# Side-chain swaps in a nanobody against a NIPSNAP domain

The target was a NIPSNAP domain-containing protein from Actinomycetota.

Target sequence: MAIVQLRRYELVPGTMDDFVAWFPRIVPVRAQYGFEVLFAYADRERNEFTWAVRYDGDLAAYEAQLEVYNASPERAAVFEGQPQRVATMHLALVDPVA

Starting nanobody (VHH), numbered sequentially along the chain: QVQLAESGGGLVQPGGSLRLSCSASGGNSIIYEMGWYRQAPGKQRELVASIIDDEFPVTNYADSVKGRFTISRDNVEKRVYLEMNNLKPEDTAVYYCNAESFSASYWGQGTQVTVSS

All structures, and every judgment of whether a swap helped, harmed or preserved binding, were computed rather than measured.

## 1. Position 57

The mutant carrying P to I at position 57, in CDR2, was predicted to gain much affinity and became the template for further swaps. I57 kept proline's backbone hydrogen bond to target Q84, while binder I30 and D54 gained backbone hydrogen bonds to target E63 and R7, respectively. Removing the rigid proline ring may have let the loop settle better.

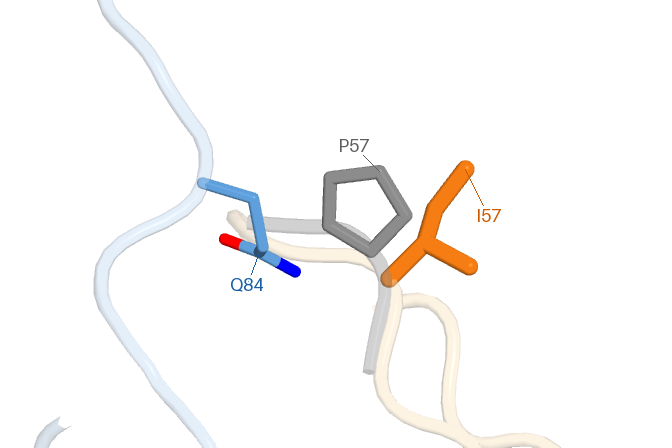
P to I at position 57 beside target Q84, with the old side chain gray, the new one orange and target residues blue. Dashes in these pictures mark polar contacts in a single prediction; the text goes by what most predictions agree on, which may be fewer bonds.

## 2. Positions 32, 54 and 55

The predicted effect of Y to L at position 32 (CDR1), D to Q at position 54 and E to D at position 55 (both CDR2) was favorable, and all were carried forward. L32 lost a marginal contact with target L91, and Q54 gave up the salt bridge to target R7. D55 took over that bridge, kept one to R30 and added one to R75. Concentrating these arginines on one carboxylate may have helped, but no swap was isolated.

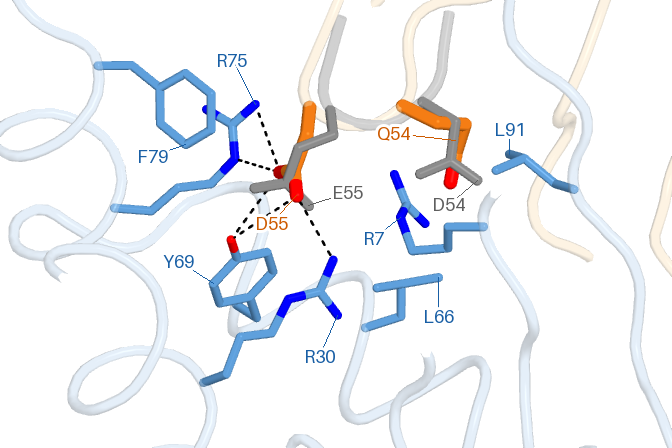
D to Q at position 54 and E to D at position 55, with target R7, R30, R75 and L91.

## 3. Positions 55 and 56

With D to S at position 55 and F to L at position 56, the modelled complex seemed far more loosely bound. No reliable pose emerged. In the template, D55 paired with the target's arginines, and F56 nestled among target Y9, F19, W22, F79, V86 and M89. The mutant lacked both the charge and the ring.

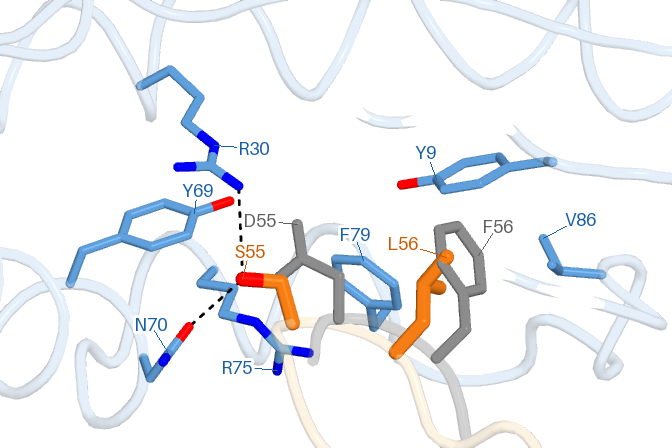
D to S at position 55 and F to L at position 56, with target Y9, R30, R75 and F79.

## 4. Positions 55 and 56

Under D to S at position 55 and F to H at position 56, the predicted interface became much weaker. Its geometry was uncertain. Histidine retained a ring, though a smaller, more polar one, and serine again left the target's arginines without their countercharge.

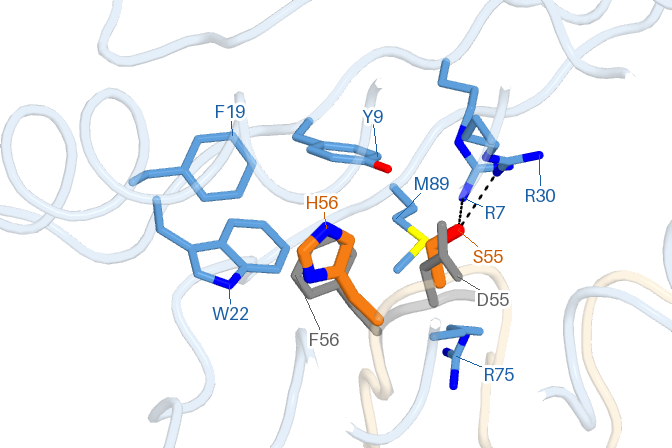
D to S at position 55 and F to H at position 56, with target R7, F19, W22 and R75.

## 5. Position 54

Swapping Q to M at position 54 yielded a predicted binder equivalent to the template, which was retained. Methionine kept the backbone hydrogen bond to target R7 and the packing against L91, suggesting that the glutamine amide was dispensable.

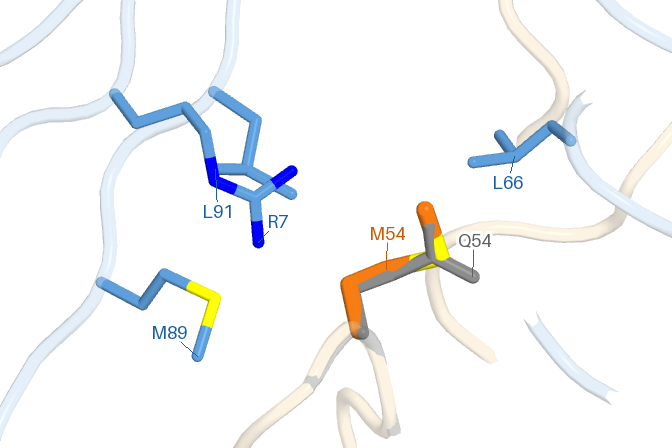
Q to M at position 54, with target R7, L66, M89 and L91.

## 6. Positions 55, 56 and 58

When D to N at position 55, F to E at position 56 and V to L at position 58 were introduced, predicted binding weakened sharply. The binder could not be placed with confidence. The swaps neutralized the arginines' partner, put a charge where the hydrophobic ring had been, and enlarged a residue that had rested on target V86 through M89.

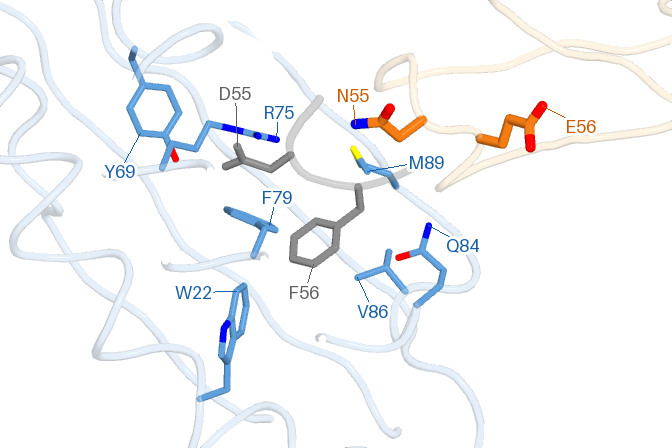
D to N at position 55 and F to E at position 56, laid onto the template's pose, with target W22, R75 and F79.

## 7. Positions 55 and 103

The mutant with D to L at position 55 and S to D at position 103, in CDR3, was predicted to lose much affinity. No dependable pose was found. Leucine could not replace the salt bridges of D55, a likelier cause than the change to S103, which had only grazed target L59.

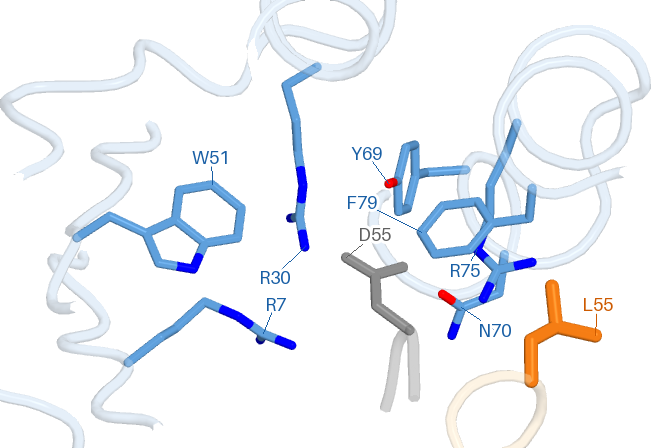
D to L at position 55, laid onto the template's pose, with target R7, R30 and R75.

## 8. Positions 52 and 54

The computed effect of I to L at position 52, in CDR2, with Q to M at position 54 was favorable, and this mutant became the template. L52 packed against target M89, which isoleucine had only brushed. M54 lost the backbone hydrogen bond but lay against target R7, L66 and L91. Since methionine alone had been neutral, the gain probably came from leucine or from the pairing.

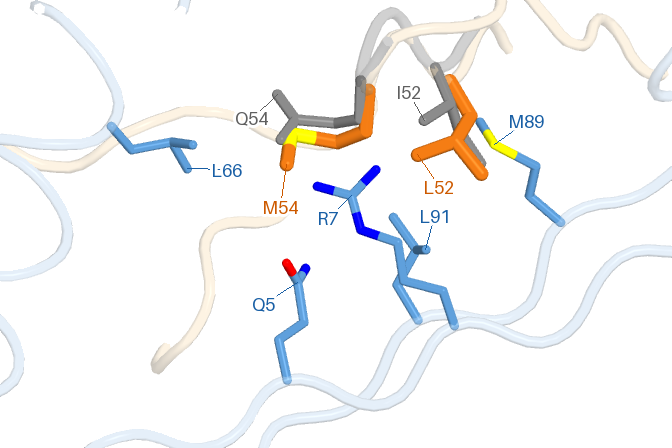
I to L at position 52 and Q to M at position 54, with target R7, L66, M89 and L91.

## 9. Positions 56 and 103

With F to L at position 56 and S to F at position 103, the modelled complex seemed much looser. Its arrangement was unresolved. Leucine, although hydrophobic, may have underfilled the aromatic pocket of F56, but the added bulk near target L59 could also have contributed.

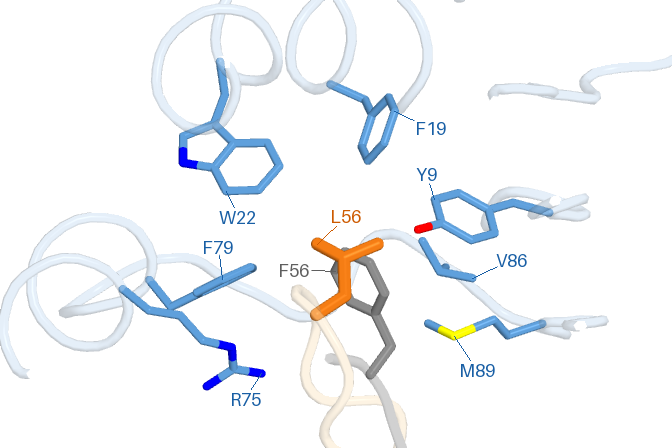
F to L at position 56, with target Y9, F19, W22 and F79.

## 10. Positions 52, 54 and 103

Under L to I at position 52, M to E at position 54 and S to A at position 103, the predicted interface became weaker. I52 still touched target M89, while A103 made no lasting contact. E54 formed a salt bridge and a backbone hydrogen bond with target R7 but no longer reached L66. The added ion pair thus did not secure an overall gain.

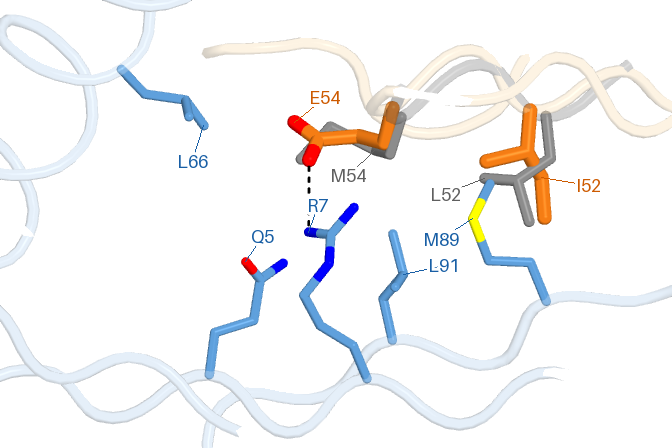
L to I at position 52 and M to E at position 54, with target R7, L66, M89 and L91.

## 11. Position 33

Swapping E to R at position 33, in CDR1, yielded about the same predicted binding, and the template was kept. Glutamate had made no persistent contact and arginine only skimmed target M89, so this position seemed peripheral enough to tolerate charge reversal.

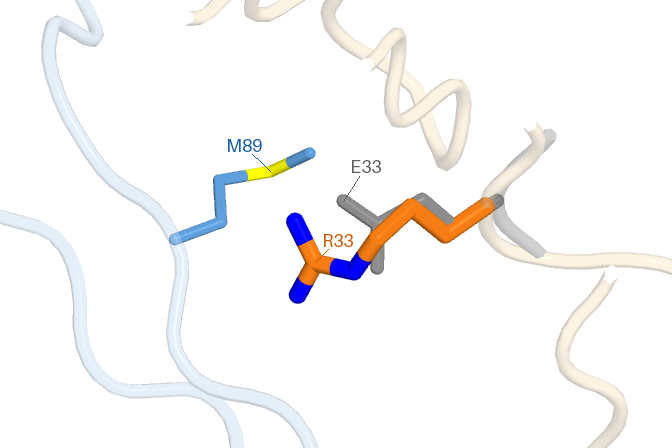
E to R at position 33, beside target M89.

## 12. Positions 55 and 103

When D to Y at position 55 and S to Q at position 103 were introduced, predicted binding fell steeply. No credible pose was obtained. Bulky, neutral tyrosine was presumably a poor replacement for the carboxylate among the target's arginines, although its effect was not isolated.

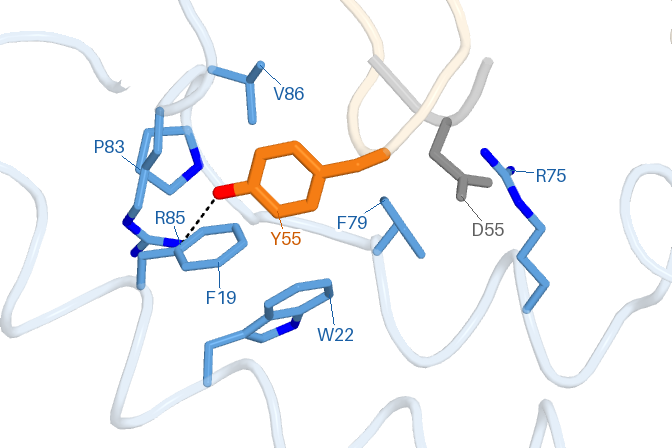
D to Y at position 55, with target F19, W22, R75 and F79.

## 13. Position 56

The mutant with F to N at position 56 was predicted to lose much of its affinity. N56 hydrogen-bonded to target Y9 and still touched V86 and M89, but lost F19, W22, F79 and Q84. Binder D55 also lost its bridge to target R7. This lone swap suggested that a hydrogen bond could not compensate for vacating the aromatic pocket.

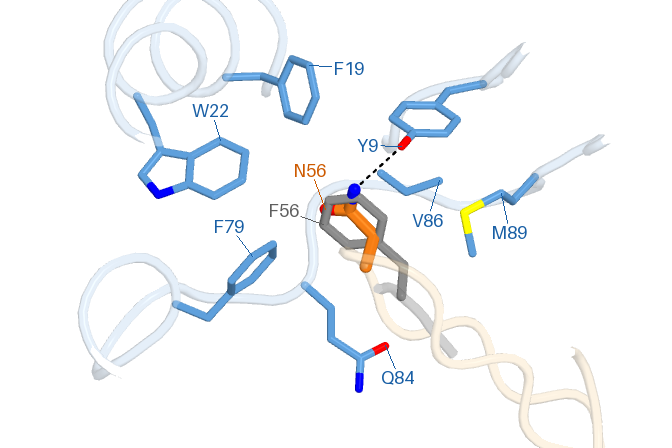
F to N at position 56, with target Y9, F19, W22 and F79.

## 14. Positions 30 and 56

The predicted effect of I to S at position 30, in CDR1, with F to A at position 56 was strongly detrimental. S30 lost isoleucine's backbone hydrogen bond to target E63 and its packing against E67. A56, like asparagine, fell short of target F19, W22 and F79, consistent with a need for the large ring, though both truncations may have mattered.

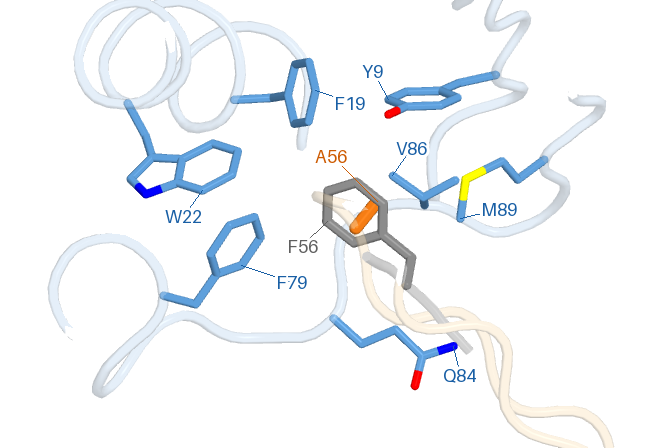
F to A at position 56, with target Y9, F19, W22 and F79.

## 15. Position 52

With L to V at position 52, the modelled complex seemed more loosely bound. Valine still met target M89, so the contacts did not explain the loss. Like isoleucine, it branches next to the backbone and may have fitted less snugly.

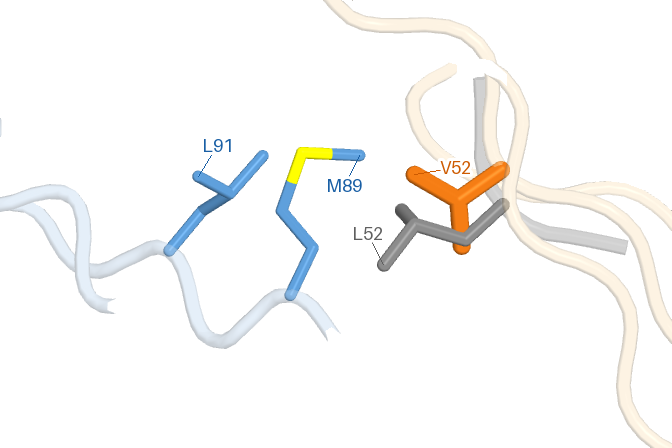
L to V at position 52, with target M89 and L91.

## 16. Position 52

Under L to R at position 52, the predicted interface became weaker. R52 kept contact with target M89 and hydrogen-bonded to its backbone, but binder V58 lost target T88. A long, charged side chain probably suited this nonpolar patch less well than leucine.

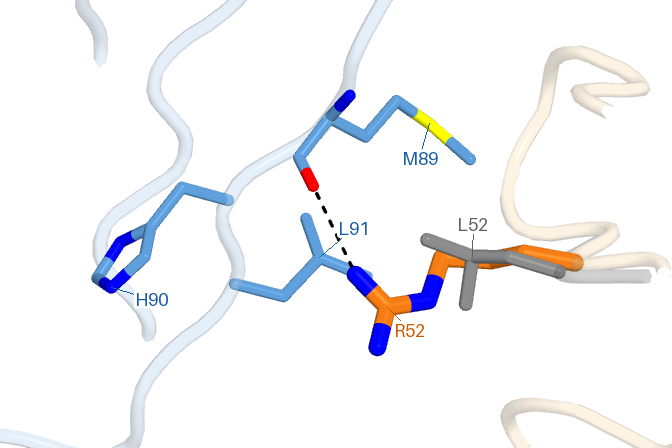
L to R at position 52, with target M89, H90 and L91.

## 17. Position 55

Swapping D to N at position 55 yielded a far looser binder in the prediction. N55 still rested against target F79, but the salt bridges to R7, R30 and R75 vanished. Because the two side chains are nearly the same shape, this pointed to charge as the essential feature.

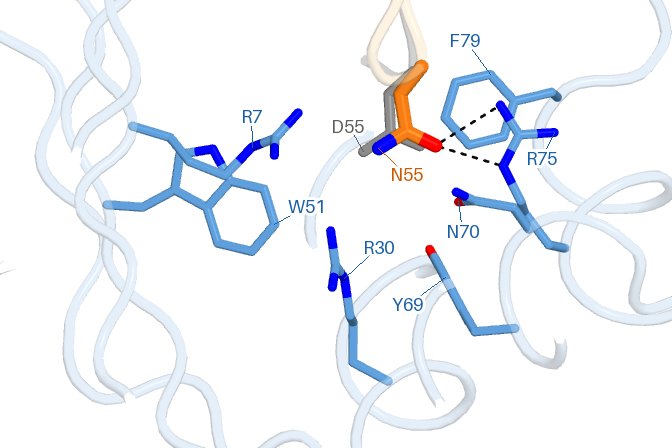
D to N at position 55, with target R7, R30, R75 and F79.

## 18. Position 53

When D to E at position 53, in CDR2, was introduced, predicted binding improved, and the swap was kept. Aspartate had made no stable contact, and glutamate only grazed target M89, while neighboring binder L52 gained packing against target L91. That contact had also appeared in the neutral mutant at position 33, so the gain remained largely unexplained.

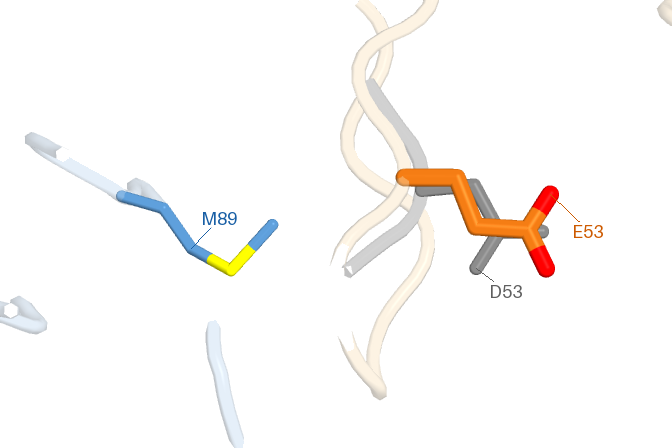
D to E at position 53, beside target M89.

## What the predictions favored

Mutant 18 was the best design overall, with a confidently modelled interface and far better predicted binding than the start. It carried L32, L52, E53, M54, D55 and I57.

Final sequence: QVQLAESGGGLVQPGGSLRLSCSASGGNSIILEMGWYRQAPGKQRELVASILEMDFIVTNYADSVKGRFTISRDNVEKRVYLEMNNLKPEDTAVYYCNAESFSASYWGQGTQVTVSS

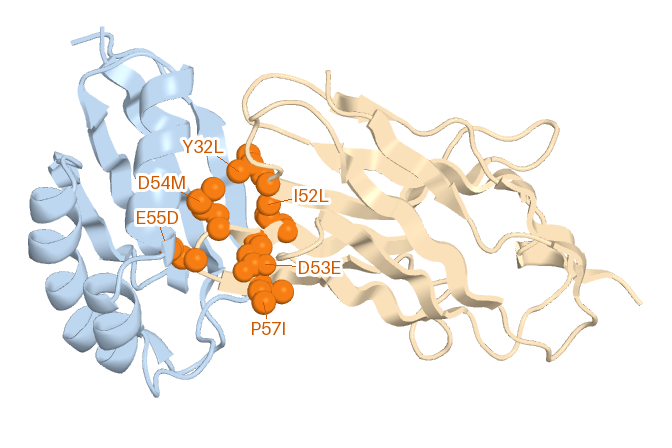
The whole final complex, with the target pale blue, the binder pale orange and side chains differing from the start as orange spheres.

The predictions favored an interface carried by CDR2: a carboxylate at binder position 55 facing target R7, R30 and R75, and phenylalanine at 56 in the pocket lined by target Y9, F19, W22 and F79. They preferred leucine at 52 against target M89 and isoleucine over proline at 57, while the best design paired methionine at 54 with glutamate at 53. Binder I30, V58 and F102 supplied further hydrophobic packing, although none was varied alone.

The swaps to avoid, by these predictions, were those removing the charge at 55, putting a smaller or polar residue at 56, or placing valine or arginine at 52. New hydrogen bonds did not make up for disturbing that packing.